# Minibinder mutants against ribosome hibernation promoting factor

The target is ribosome hibernation promoting factor from the Bacteroidota/Chlorobiota group.

Target sequence: MDIHFTARKFKPHQAIRDHALATIKKLDKYFDGIVRSDIILSFEGKDPSLKTAEINVHVFGSVLIAKERSDEFLKSIDMALEKIERQLDKYKAKHRAKNKKTLRKIKEVDVVEQIEE

Starting binder sequence: PRILSIRVPGLTFVLIFEGDNVTVYFEKTGESKTFPIEDLKKPQSQDYNVKDGDKEIHVRIKLEDDEDDDDLDIYFYINGDDYIIILNL

Folding the sequences together gives this model.
């Protein structure tokens, strides 16, 4: 899968970027049908103590979105991944009975959430 | 408000979540309609016919709460294709 990392209006420590990328790579064991994953790190509004991680996972015909915040980026990333893993379980269950030919049909959807400054 | 811009082949539209309401906005036509979120969770789906030049695009939107967590499942059906967005609110 393709992995895209963004830090809004700041330069993260390499350890944060490395953790984010390693965290997203774990999703391959949950579902091999992931096309792209985006991680977006930001601060919530004007409060620098509220560190937000948003993970957007693109699969055929679906986008799974989790946005979490805490006092640390590493924690927010882990919380968002946990949500994505549960959402992937729901996605797999909804498609367990579908025909493989239907699942191989590419139904592209792109979702962009507006991010507050 | 939480604002999602959704792009599929041939159509771009926006969902705006504000309080207990959701607004569906079609960028190409400027058409919009605002509903209580509860109206979209009923067995009836919300249906729209959006004109794109000389053709019409039928859009159906259904929202479903997940009992086990705070996720919102958004189903939309566009010209016979089904799409799912799952997000936490």
């Amino acid at each position: 899968m393709d992995i895209h990392f963004t830090a809004r209006k700041f330069k993260p420590h390499q350890a944060i970027r490395d953790h984010a990328l390693a965290t997203i790579k774990k999703l391959d064991k949950y579902f091999d049908g992931i096309v792209r994953s985006d991680i977006i790190l930001s601060f919530e509004g004007k409060d620098p103590s509220l560190k937000t991680a948003e993970i957007n996972v693109h699969v055929f015909g679906s986008v799974l979105i989790a946005k979490e915040r805490s006092d640390e980026f590493l924690k927010s990333i882990d919380m968002a991944l946990e949500k994505i893993e549960r959402q992937l379980d729901k996605y797999k269950a909804k498609h367990r009975a579908k025909n493989k030919k239907t699942l191989r049909k590419i139904k592209e959807v792109d979702v962009v959430e507006q991010i507050e400054e | 408000p939480r604002i999602l811009s959704i792009r599929v082949p041939g159509l771009t539209f926006v969902l705006i979540f504000e309080g207990d309401n959701v607004t569906v906005y079609f960028e190409k036509t400027g058409e919009s309609k605002t509903f209580p979120i509860e109206d979209l969770k009923k067995p009836q789906s919300q249906d729209y016919n959006v004109k794109d030049g000389d053709k019409e695009i039928h859009v159906r939107i259904k929202l479903e709460d997940d009992e086990d967590d705070d996720d919102l499942d958004i189903y939309f059906y566009i010209n016979g294709d089904d799409y799912i967005i799952i997000l936490n609110l």

All structures and effects on binding are computed predictions, not measurements.

## 1. I84H

In binder strand 8, I84 pairs its backbone with target G61 and V63 and makes a backbone hydrogen bond to target S62. Given I84H, the binder is expected to bind about as well as before. Histidine keeps the pairing and hydrogen-bonds to S62, so the preserved backbone contacts may matter most. The starting sequence remains the working design.

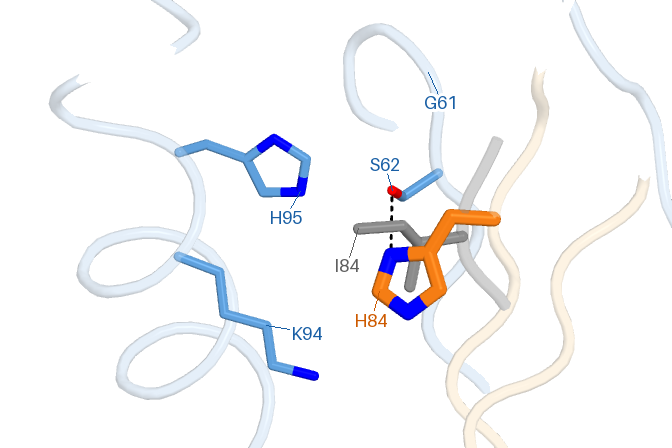
I84H near target G61 and S62, with the old side chain gray, the new one orange and target residues blue. Throughout, dashed lines are the polar contacts of just the one model drawn; the text goes by what most predictions agree on, which may be fewer bonds.

## 2. D69P, I86V and N88H

Binder loop residue D69 grazes target K83 and K90. In strand 8, I86 pairs with target V63 and I65 and rests against L64, while binder N88 hydrogen-bonds to target I65, K67 and E68. Together, the mutations make for a worse predicted binder. The mutant cannot be placed reliably, so the cause stays open.

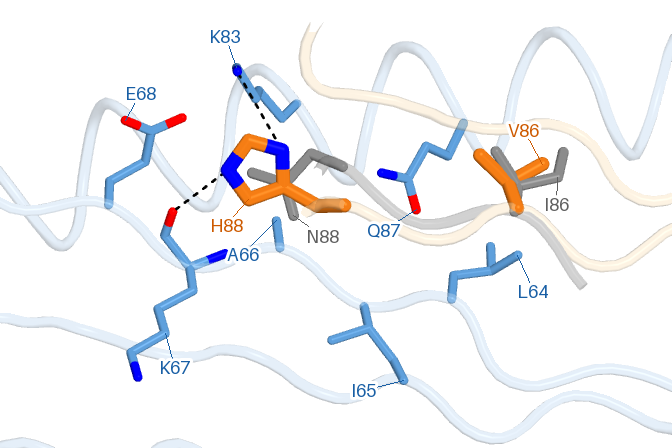
N88H and I86V beside target L64, I65, K67 and E68.

## 3. D66R, D82N and I84P

Binder D66, in strand 6, forms a salt bridge with target K90, as binder D82 does with target K98 and K107. Binder I84 supplies backbone pairing. Relative to the working design, the mutant is predicted to be worse. Its placement is uncertain, but proline lacks the amide hydrogen used in pairing, and removing acids may forfeit attraction to the lysines.

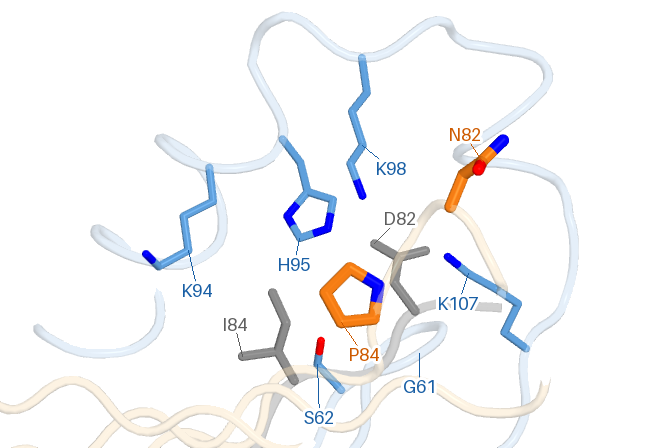
I84P and D82N, laid onto the earlier design's pose, near target G61, K98 and K107.

## 4. I3D, D70Y and N88L

Binder I3, in strand 1, pairs with and leans against target Q114. Binder D70 forms a salt bridge with target K83, and binder N88 hydrogen-bonds to target K67 and E68. Introduced together, the mutations compromise predicted affinity. No dependable complex emerges, although the loss of any of these side-chain contacts could contribute.

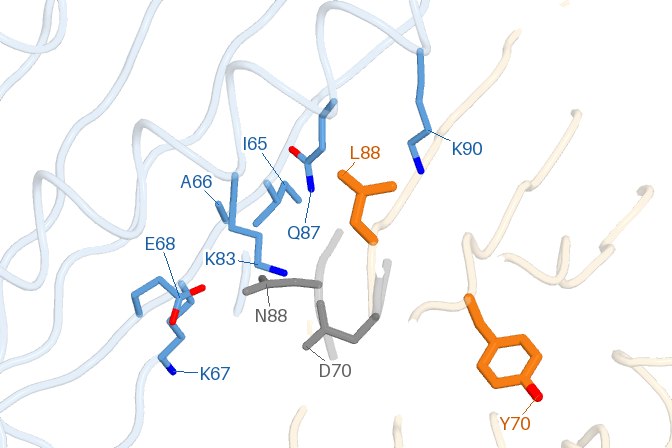
N88L and D70Y, laid onto the earlier design's pose, near target K67, E68 and K83.

## 5. D82L, I84S and I85V

Along binder strand 8, D82 attracts target K98 and K107, I84 pairs with target G61 and V63, and I85 touches target V111. With these mutations, the binder is predicted to bind better.

S84 keeps the pairing and hydrogen-bonds to target S62, V85 still meets target V111, and L82 gives up the salt bridges. A small polar side chain may suit position 84, but no mutation can be credited alone. This mutant becomes the working design.

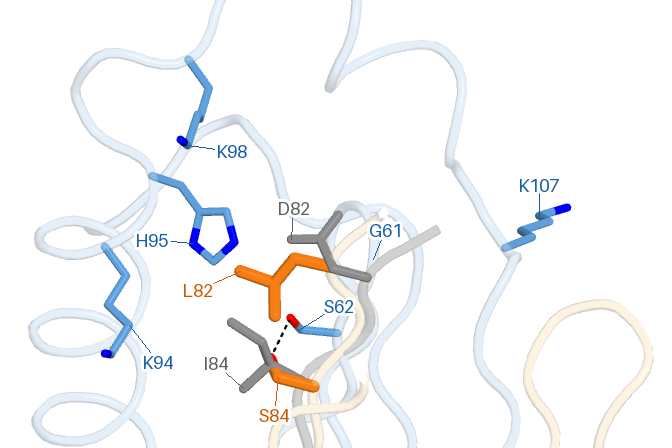
I84S and D82L near target G61, S62, K98 and K107.

## 6. R2Q

In binder strand 1, R2 forms a salt bridge with target E113. R2Q makes for a far worse predicted binder. The mutant has no trustworthy placement, and since glutamine is neutral, the charge pair is probably an important anchor.

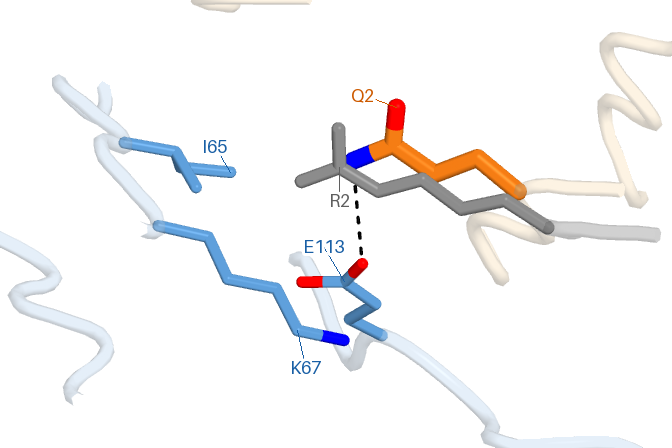
R2Q near target I65, K67 and E113.

## 7. S5N, P9K and S84H

Binder S5 pairs with target V112, loop residue P9 brushes target E108, and binder S84 hydrogen-bonds to target G61, S62 and V63. Compared with the working design, predicted binding is far worse. The complex is too uncertain to show why. Histidine at 84 is tolerated in mutant 1, though among different neighbors.

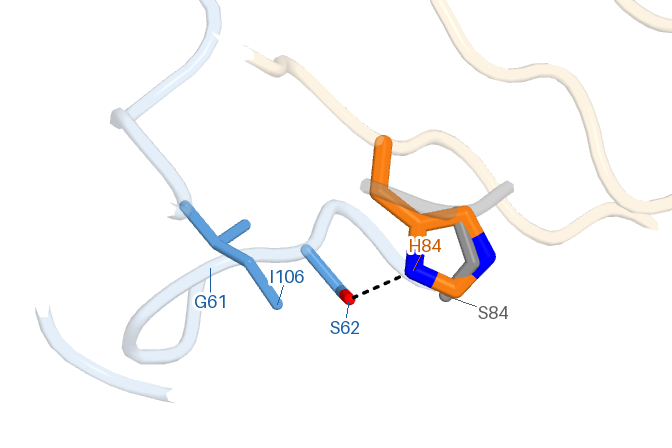
S84H near target G61, S62 and I106.

## 8. L4F

In binder strand 1, L4 lies against target V111 and E113. Introducing L4F severely compromises predicted affinity. No reliable arrangement is found, perhaps because the rigid aromatic ring is too bulky for the space that leucine fills.

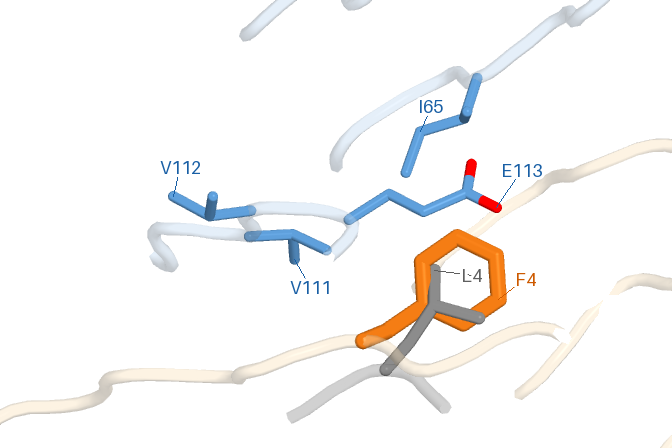
L4F near target I65, V111 and E113.

## 9. I3H, D69W and Y75W

Binder I3 contacts target Q114, D69 now engages target K83 and K90, and Y75, in strand 7, rests on target K94. Given these mutations, the binder is expected to bind far worse. Its position is unresolved, leaving added bulk and lost charge as possible causes.

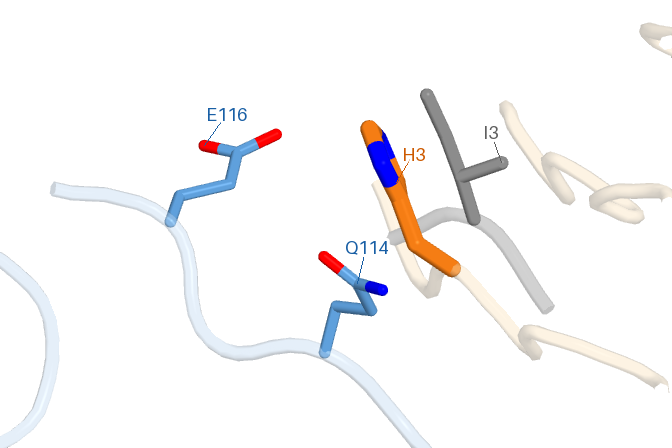
I3H near target Q114 and E116.

## 10. L82Q

Binder L82 only skims target G61 and H95. L82Q makes for an essentially unchanged predicted binder. Glutamine likewise just reaches G61, suggesting that this position need not be hydrophobic. The working design keeps leucine.

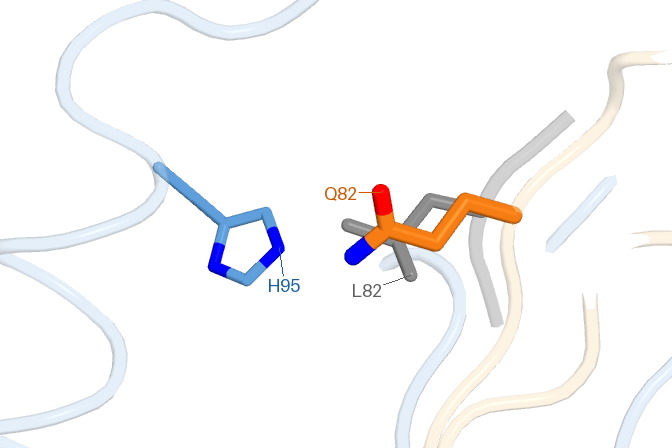
L82Q near target H95.

## 11. S84Y

Binder S84 pairs with target G61 and V63 and hydrogen-bonds to S62. Set against the working design, S84Y is predicted to be worse. Tyrosine touches target K94 and makes a backbone hydrogen bond to S62, but loses the pairing, while binder L82 now pairs with target K107. The large ring probably pulls strand 8 out of alignment.

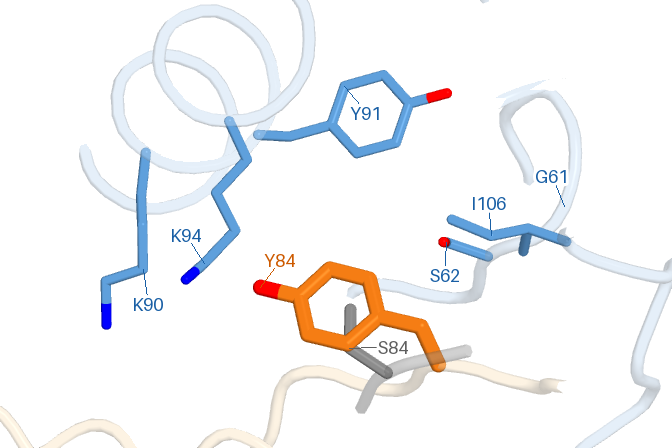
S84Y near target G61, S62, Y91 and K94.

## 12. K55D, D70K and S84Y

Binder K55, in strand 6, has no lasting target contact, D70 lightly touches target K83, and S84 pairs with target G61 and V63. These mutations greatly reduce expected affinity. No firm placement results. S84Y is already unfavorable alone, and a lysine near target K83 may add repulsion.

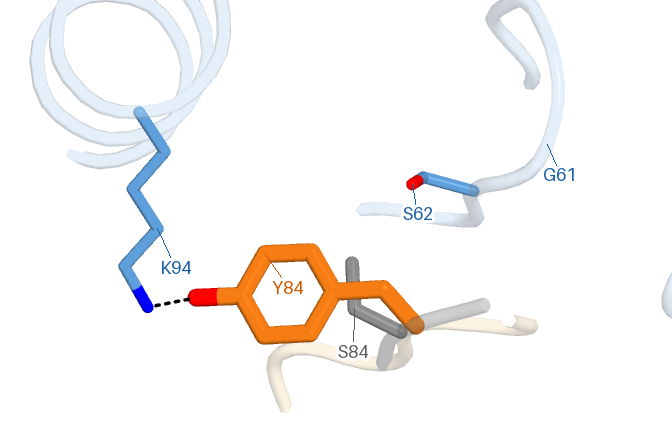
S84Y near target G61, S62 and K94.

## 13. P9K, L87A and N88Q

Binder P9 grazes target E108, L87 sits against target I65, and N88 hydrogen-bonds to target I65, K67 and E68. If given these mutations, the binder is predicted to bind far worse. The geometry is uncertain, but alanine offers less hydrophobic surface, and the longer glutamine may misplace its amide.

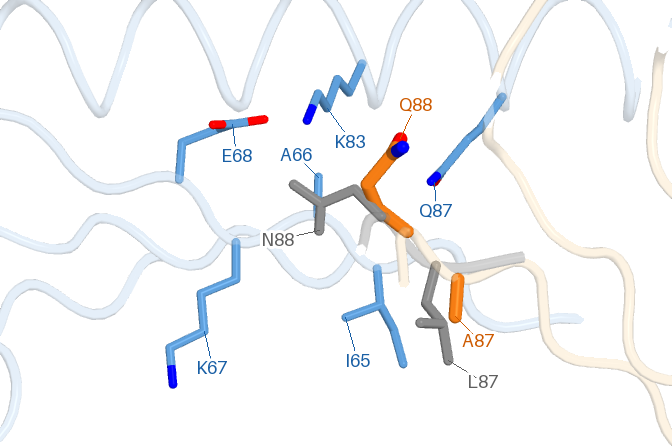
N88Q and L87A near target I65, K67 and E68.

## 14. R7K

In binder strand 1, R7 pairs its backbone with target D110. R7K makes for a binder of about the same predicted strength. Lysine preserves both pairing and charge, which probably explains the tolerance. The working design retains arginine.

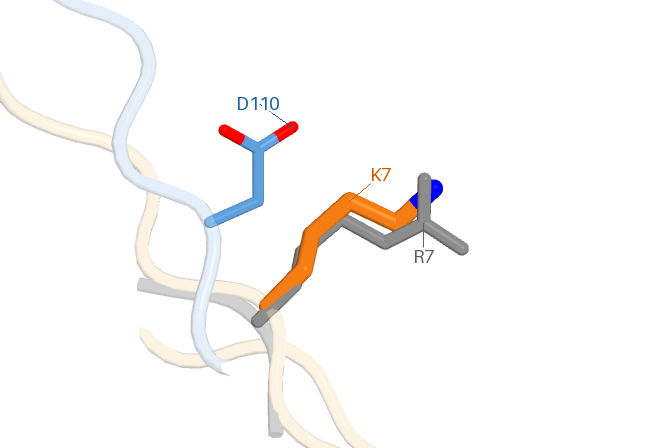
R7K beside target D110.

## 15. V8I

Also in binder strand 1, V8 nestles against target V109. Compared with the working design, V8I is predicted to be far better.

Isoleucine keeps that contact. Binder P9 gains contact with target K107, and binder Y83 with target G61 and I106, although binder I6 leaves target V111. The extra carbon may tighten the surrounding hydrophobic packing. V8I joins the working design.

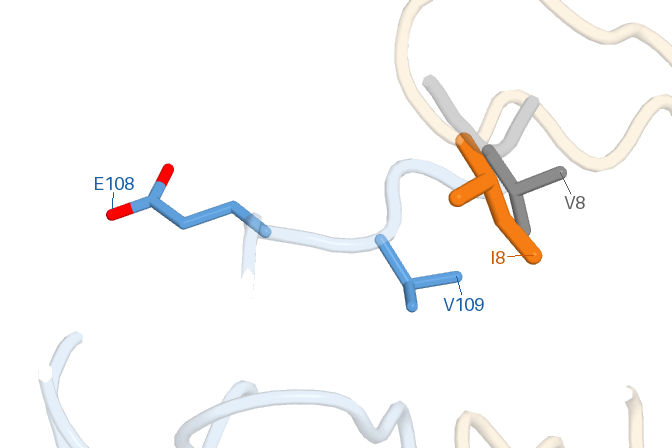
V8I near target E108 and V109.

## 16. D65Y

In binder strand 6, D65 makes no persistent target contact. Introduced into the binder, D65Y improves predicted affinity.

Tyrosine has no steady target partner either. Elsewhere, binder L82 and I86 gain contact with target H95 and K90, respectively, while hydrogen bonds to target K83 and E68 are lost. These mixed shifts do not clearly explain the gain. D65Y is kept.

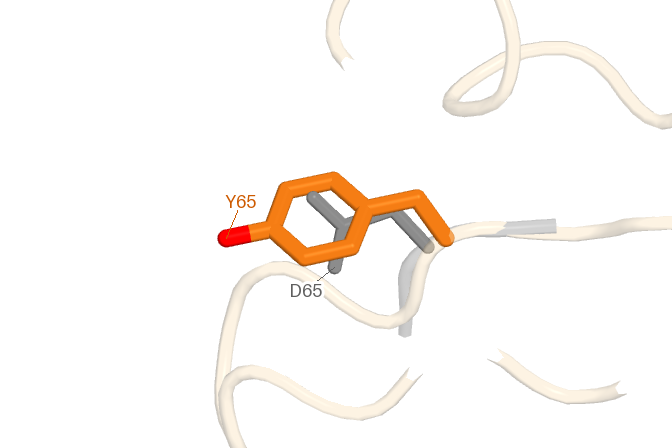
D65Y, with no target residue close enough to be drawn.

## What the target wants from a binder

The best design carries V8I, D65Y, D82L, I84S and I85V, and is predicted to bind far better than the start.

Final sequence: PRILSIRIPGLTFVLIFEGDNVTVYFEKTGESKTFPIEDLKKPQSQDYNVKDGDKEIHVRIKLEYDEDDDDLDIYFYINGDLYSVILNL

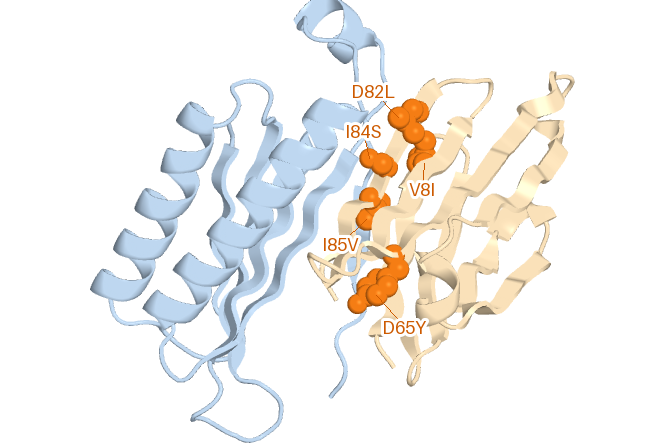
The final complex, with the target pale blue, the binder pale orange and side chains that differ from the start as orange spheres.

The predictions favor backbone pairing along two binder strands: strand 1 with target D110 to Q114, and strand 8 with target G61 to I65. The preferred binder has aliphatic side chains at 4, 8 and 85 to 87, notably leucine at 4 and isoleucine at 8, with Y83 adding aromatic packing.

They also favor arginine at binder position 2, opposite target E113. The best design uses serine at 84 and asparagine at 88 for hydrogen bonds, and acids at 66, 69, 71 and 73 to face target R86 and K90 on a basic helix, although the individual worth of these residues is less certain.

The predictions argue against neutralizing binder R2, placing phenylalanine at 4 or placing tyrosine at 84. Proline at 84 and replacements of N88 also warrant caution, but are tested only alongside other mutations.